Researcher: How does a small protein hold on to an exposed strand edge and the greasy patch beside it, when charged side chains surround both? The target is a universal stress protein from Raoultibacter, and the binder is an 80-residue minibinder.

Target sequence: MSYQKVLVAYDGSEHGKRALEAALELVDHDMASRLVVLHVVATHRGVEPMLEAGGLLASSDTEAFEDNDAQKIEREISELVRGREDIVEVMMRVGTPKIEIVHVADVHDCSLIVMGSRGLGAVRSMLGSVSTGVLAESEIPVLVMR

Starting binder: MSSLARALRLLGLDDRVISLIRALLLDEGEEYIALKQRPDGRIEASIVVDPDGSATVEVRVDDSDETYTFPFTREEIRRQ

Folding the sequences together gives this model.
């Protein structure tokens, strides 16, 4: 039997919730699949090169905003995955969402990314900037849902 | 005889993902699924459900502006 590790990006939206629920259907706590649930807290202004040089600046700013939102998101994920915690790993990252999603999927050897989309309309106009970026950069399959 | 499941296998998806996609498309609430498959770095597909319950798969190869479309009836979505 081969293992499948699925990453789902969760942002607290209704599209993100449906993506998490779909990814939970893919996993099997009998050993066949595992789920990584990733939330990325977007950095203010999206400038990451200075984090290593200045260290404290980005941590200080993001910590102040992240504690309230990150705690709410973490509680939501815990409720949604209740009963399945043995095959679910929850990760919180700080950074640019499309970059962190692709990076975490690579580092954890995920075989599928699941995420929600945004908006309505024609096929190409239904994607948000995060899902568009993940589709462009991912080397593994990406399932984007409404 | 064609099926959506066979087409998705040719794109390199495994049977669990294919089963999930078919279930989502046959659920009347799901209108759009986008897929990216890159074992050779080149293929992007999207699936749109039409009002009659059929689906159209659009496939783009690499950075090409060319899009290939493949229609599937609801029965072809259901077929394994």
């Amino acid at each position: 039997m081969s293992y499948q590790k699925v990453l789902v990006a969760y942002d607290g939206s209704e599209h993100g919730k449906r993506a998490l629920e779909a990814a939970l259907e893919l996993v099997d706590h009998d050993m066949a699949s595992r789920l990584v649930v990733l939330h990325v807290v977007a950095t203010h202004r999206g400038v990451e090169p200075m984090l290593e040089a200045g260290g404290l600046l980005a941590s200080s700013d993001t910590e102040a905003f992240e504690d309230n939102d990150a705690q709410k998101i973490e509680r939501e994920i815990s409720e949604l995955v209740r009963g399945r915690e043995d095959i679910v790993e929850v990760m919180m990252r700080v950074g640019t969402p499309k970059i962190e999603i692709v990076h975490v999927a690579d580092v954890h050897d995920c075989s599928l990314i699941v995420m929600g989309s945004r908006g309505l309309g024609a096929v190409r106009s239904m994607l948000g900037s995060v899902s568009t970026g993940v589709l462009a950069e991912s080397e593994i399959p990406v399932l984007v849902m409404r | 005889m064609s099926s959506l499941a066979r087409a998705l296998r040719l794109l390199g998806l495994d049977d669990r993902v294919i089963s999930l996609i078919r279930a989502l498309l046959l659920d009347e609430g799901e209108e759009y699924i986008a897929l990216k498959q890159r074992p050779d770095g080149r293929i992007e597909a999207s699936i749109v459900v039409d009002p009659d319950g059929s689906a159209t798969v659009e496939v783009r190869v690499d950075d090409s502006d060319e899009t290939y479309t493949f229609p599937f009836t609801r029965e072809e979505i259901r077929r394994q």

Modeller: Structures and outcomes here are computed, so real binding may differ. The binder's first strand pairs with the target strand around Val142 and Val144, while its second helix covers the target's Ala22, Leu26, Leu143 and Met145.

Researcher: Each step tests a binder substitution against the baseline, the best design so far. Is Q37P predicted to help or harm binding?

Modeller: It helps greatly and enters the baseline. Like glutamine, proline only grazes the target's Pro141. Elsewhere, binder Pro39 settles against Pro141, Ala34 meets target Leu127, and Arg16 hydrogen-bonds to the target's Leu26 backbone, though Arg38 leaves target Glu139. Proline may stiffen the loop in a useful shape.

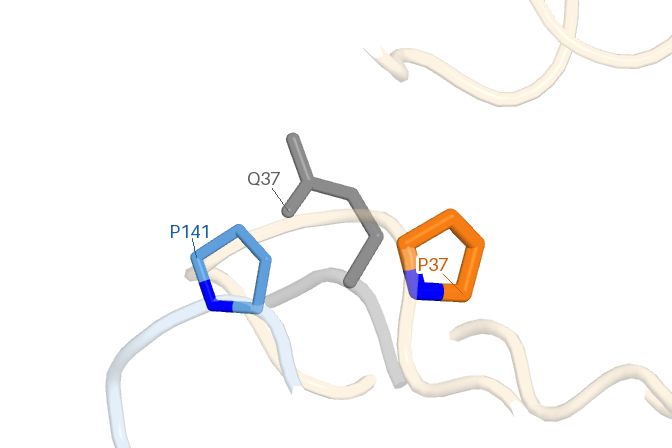
Q37P beside target Pro141, with the old side chain gray, the new one orange and target residues blue. These views use one predicted model apiece and draw its polar contacts as dashes; only those that persist from model to model count as bonds in the text.

Researcher: Does the Y68F variant bind more tightly than the baseline in the model?

Modeller: No, about as tightly, so tyrosine stays. Neither ring makes steady contact with the target from the binder's fourth strand, which probably makes the hydroxyl dispensable.

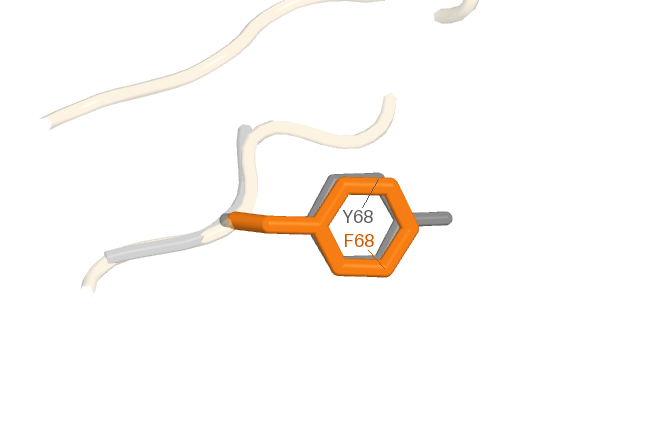
Y68F, with no target residue close enough to draw.

Researcher: Should E30Y count as a predicted gain of binding?

Modeller: No, a large loss. In its binder loop, Glu30 forms a salt bridge with target Arg18 and a hydrogen bond to the Arg146 backbone. Tyrosine trades these for Arg18's backbone and packing on Met145. The binder's new Arg16 and Pro39 contacts also go, suggesting that the ring disturbs the wider fit.

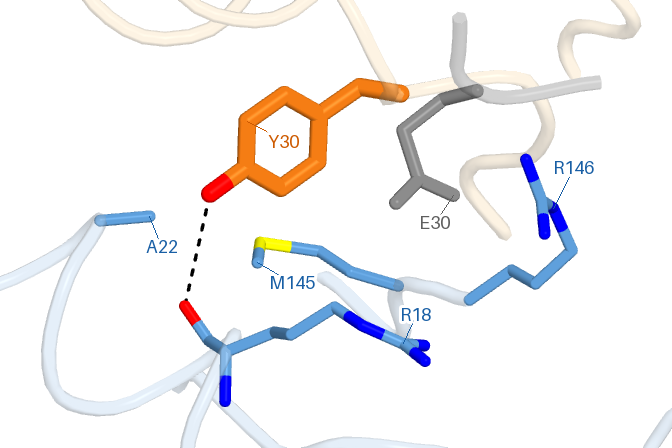
E30Y with target Arg18, Ala22, Met145 and Arg146.

Researcher: Is I33V expected to help or harm?

Modeller: It harms considerably. Ile33, on the binder's pairing strand, rests against target Leu143. Valine, one carbon smaller, only brushes Leu143 and Val144, apparently too short to fill the space.

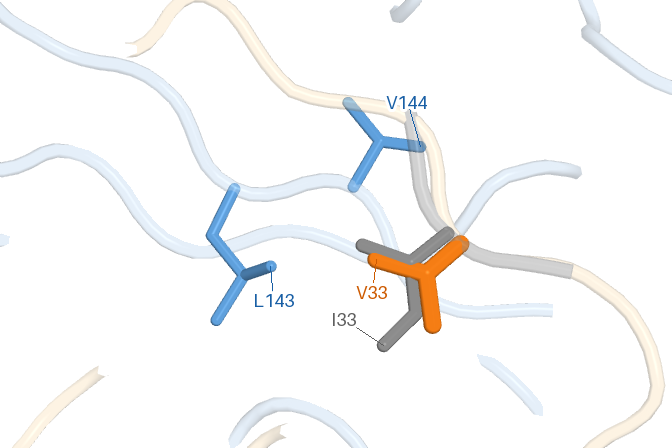
I33V with target Leu143 and Val144.

Researcher: Is L35A predicted to bind more tightly than the baseline?

Modeller: No, far less tightly. Leu35 leans on target Leu143 from the same strand, and with alanine the binder has no reliable placement. That nonpolar bulk probably anchors it.

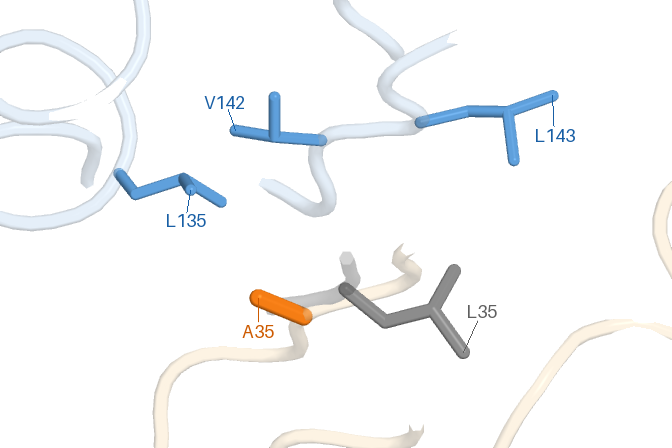
L35A with target Leu135, Val142 and Leu143.

Researcher: Would Y32L be a computed gain of binding?

Modeller: No, it loses binding. Leucine keeps the strand's backbone hydrogen bond with target Arg146 and lies against that residue, but gives up tyrosine's contact with Leu127. The longer, flat ring seems better suited to that target loop.

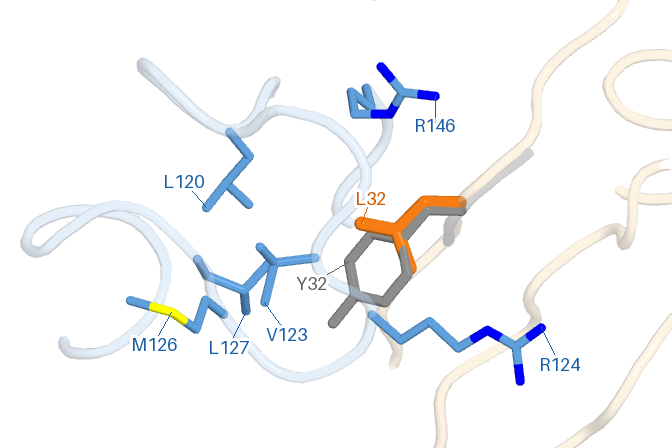
Y32L with target Arg124, Met126, Leu127 and Arg146.

Researcher: Does the model say R16Q helps or harms?

Modeller: It harms greatly. From the binder's second helix, glutamine still touches target Met31 but lacks arginine's hydrogen bond to the Leu26 backbone. Binder Glu31 also loses its salt bridge with target Arg146, and Pro39 leaves target Pro141. A shorter, neutral donor seems a poor replacement.

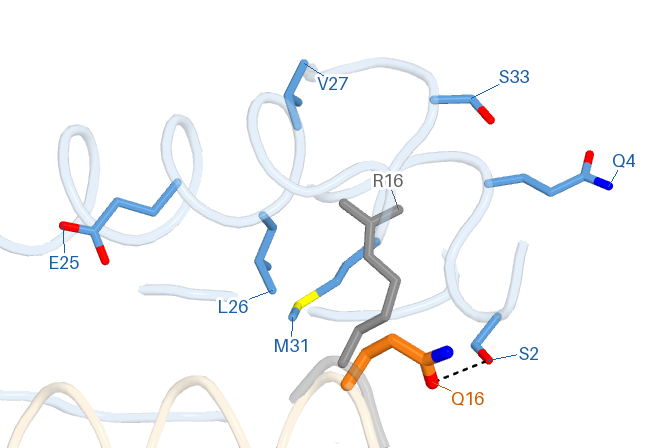
R16Q with target Glu25, Leu26 and Met31.

Researcher: Should we expect A34V to bind more tightly than the baseline?

Modeller: No, less tightly. Binder Ala34 nestles against target Leu127 and Val144 and pairs with the Val144 backbone. Valine loses that hydrogen bond and merely skims the target strand. Its branching probably holds the strands apart.

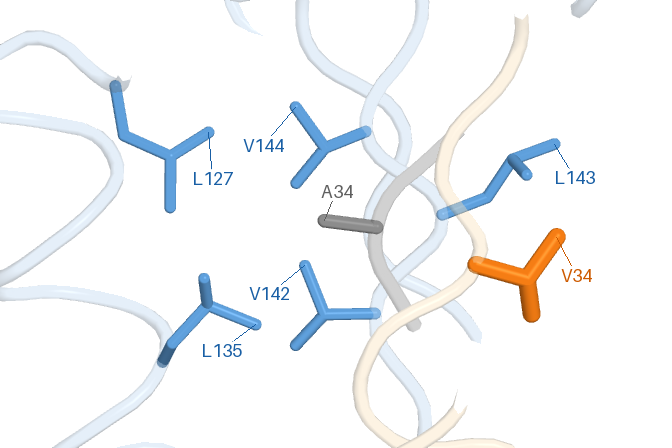
A34V with target Leu127, Val142, Leu143 and Val144.

Researcher: Is R16Y a predicted gain of binding?

Modeller: No, a large loss. Tyrosine keeps the contact with target Met31, but the Leu26 backbone bond disappears, as does binder Glu31's salt bridge with target Arg146. Bulk apparently cannot replace a flexible, positively charged donor.

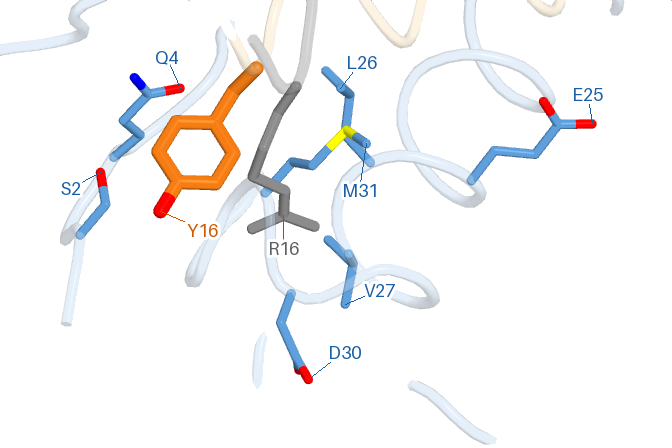
R16Y with target Glu25, Leu26 and Met31.

Researcher: Is L20I predicted to help or harm?

Modeller: It harms markedly. Leu20, in the binder's second helix, covers target Ala22 and Leu26, whereas isoleucine keeps only Leu26. Binder Val17 picks up target Leu112, but Arg16's hydrogen bond and Pro39's packing are lost. Branching nearer the backbone may change how the helix sits.

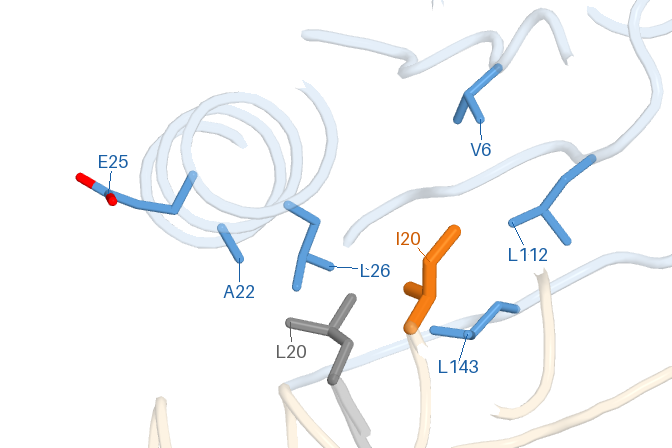
L20I with target Ala22, Leu26 and Leu112.

Researcher: Does E30Q bind more tightly than the baseline in the model?

Modeller: Yes, more tightly, and it is carried forward. Glutamine swaps the salt bridge to target Arg18 for a hydrogen bond and retains the bond to Arg146's backbone. Binder Glu31 now pairs with that backbone too. Given tyrosine's result, glutamate's size and polarity seem to matter more than its charge.

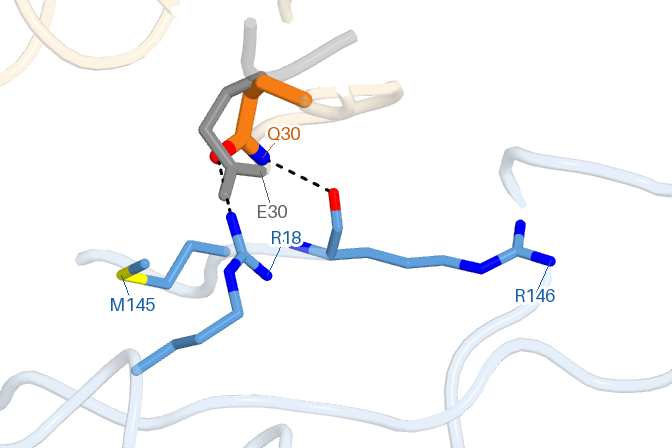
E30Q with target Arg18, Met145 and Arg146.

Researcher: Should R16K count as a predicted gain of binding?

Modeller: No, it is about neutral, and arginine stays. Lysine packs against target Leu26 instead of Tyr3 and preserves the Leu26 backbone bond. That fits a need for a long, positive donor.

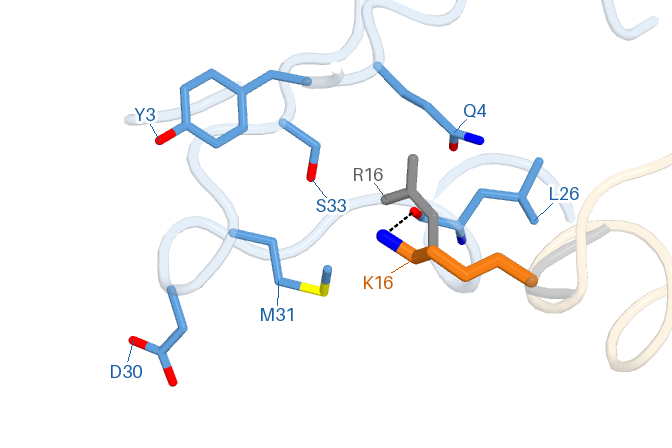
R16K with target Tyr3, Leu26 and Met31.

Researcher: Is I33D expected to help or harm?

Modeller: It harms severely, leaving no dependable placement for the binder. Where isoleucine covers target Leu143, aspartate would put a charge against a nonpolar surface, which is likely costly.

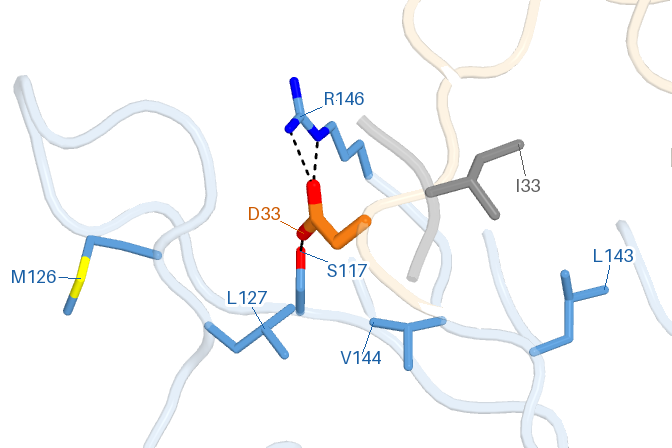
I33D with target Leu127, Leu143 and Val144.

Researcher: With Gln30 in the binder, is I33V predicted to bind more tightly than the baseline?

Modeller: No, again far less tightly. Firm packing on target Leu143 becomes a glancing touch. Binder Glu31 loses its backbone pairing, and Tyr32 exchanges target Arg124 and Ser125 for Met126. The missing carbon seems to matter in both backgrounds.

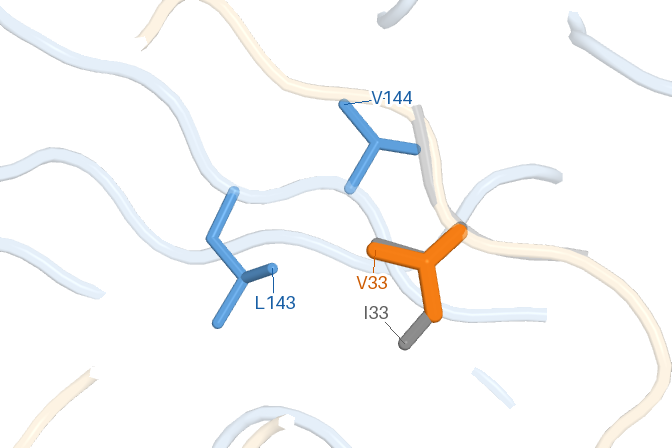
I33V in the Gln30 binder, with target Leu143 and Val144.

Researcher: Would I33Y be a computed gain of binding?

Modeller: No, a large loss. Tyrosine reaches target Met145 as well as Leu143, but the binder shifts, breaking the hydrogen bonds from its Arg16 and Glu31 to the target backbone. With valine apparently too small and tyrosine too large, this looks like a snug pocket.

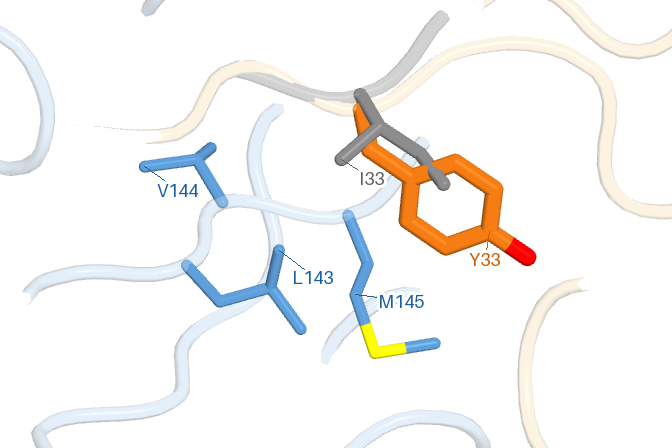
I33Y with target Leu143, Val144 and Met145.

Researcher: Does the model say A23R helps or harms?

Modeller: It helps and joins the baseline. Alanine makes no steady target contact from the binder's second helix, but arginine reaches target Glu25 to form a salt bridge. Binder Leu20 also meets Glu25, and Gln30 meets target Met145. These gains apparently outweigh binder Glu31 losing its bonds to target Arg146.

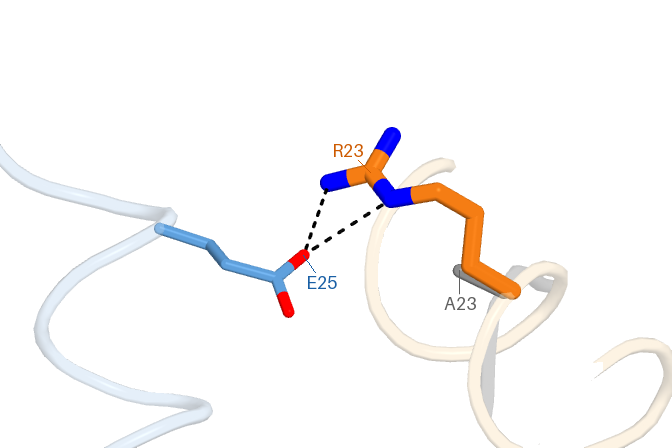
A23R with target Glu25.

Researcher: Should we expect R16V to bind more tightly than the baseline?

Modeller: No, less tightly. Arginine now bonds to the backbone of both target Glu25 and Leu26. Valine touches Tyr3 and Met31, but its side chain cannot donate hydrogen bonds, a likely reason for the decline. Binder Gln30 also loses its bond to target Arg18.

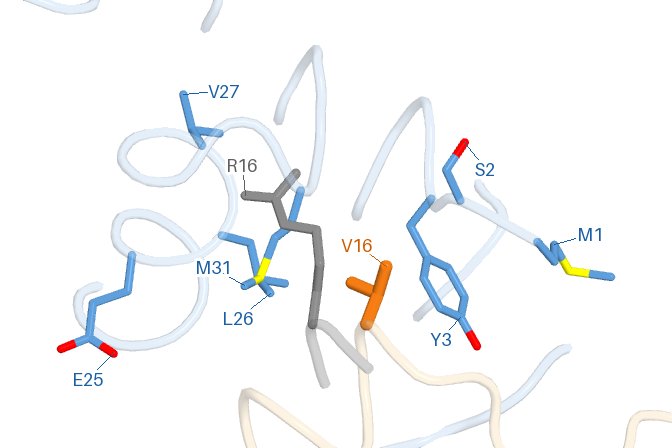
R16V with target Tyr3, Glu25, Leu26 and Met31.

Researcher: Is P39F a predicted gain of binding?

Modeller: No, binding is about neutral, so proline stays. From this binder loop, phenylalanine adds target Ser111 and Ile140 to the existing Pro141 contact. The contacts do not explain why the extra coverage brings no benefit.

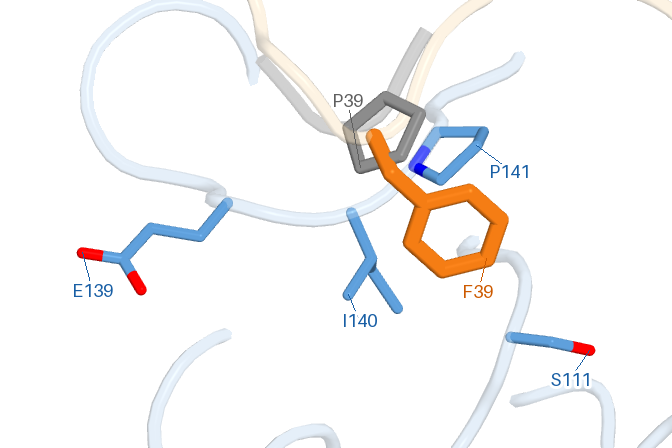
P39F with target Ser111, Ile140 and Pro141.

Researcher: Which design comes out best overall?

Modeller: The one carrying A23R+E30Q+Q37P. It is predicted to bind far better than the start, and its interface is modelled with confidence.

Final binder: MSSLARALRLLGLDDRVISLIRRLLLDEGQEYIALKPRPDGRIEASIVVDPDGSATVEVRVDDSDETYTFPFTREEIRRQ

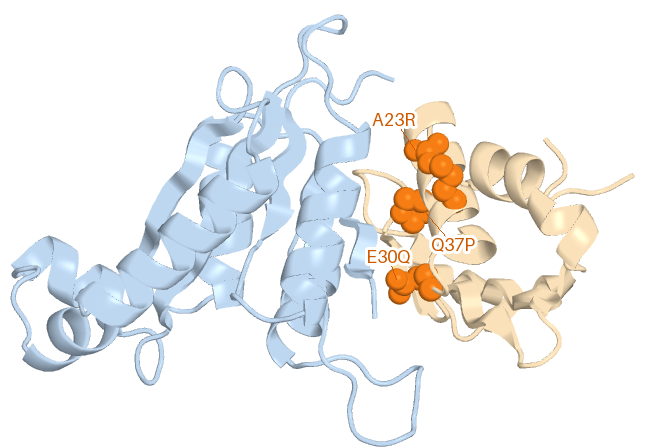
The whole final complex, with the target pale blue, the binder pale orange and side chains that differ from the start as orange spheres.

Researcher: What does this target want from a binder?

Modeller: The predictions favor a closely paired strand with well-fitted nonpolar side chains. Binder Ile33 and Leu35 cover target Leu143, a small Ala34 allows pairing with target Val144, and aromatic Tyr32 reaches target Leu127. From the binder's helix, Leu20 fits target Ala22 and Leu26. Binder Ile21, Leu24 and Lys36 also contact the target, but no step tests them.

Around that core, the predictions favor arginine or lysine at binder position 16 for the target's Leu26 backbone, arginine at 23 for its Glu25, glutamine at 30 for its Arg18 and Arg146, and proline in the loop at 37. They argue against shrinking binder position 33 or 35, putting aspartate or tyrosine at 33, branching close to the backbone at 20 or 34, a bulky ring at 30, and losing the long, positive donor at 16.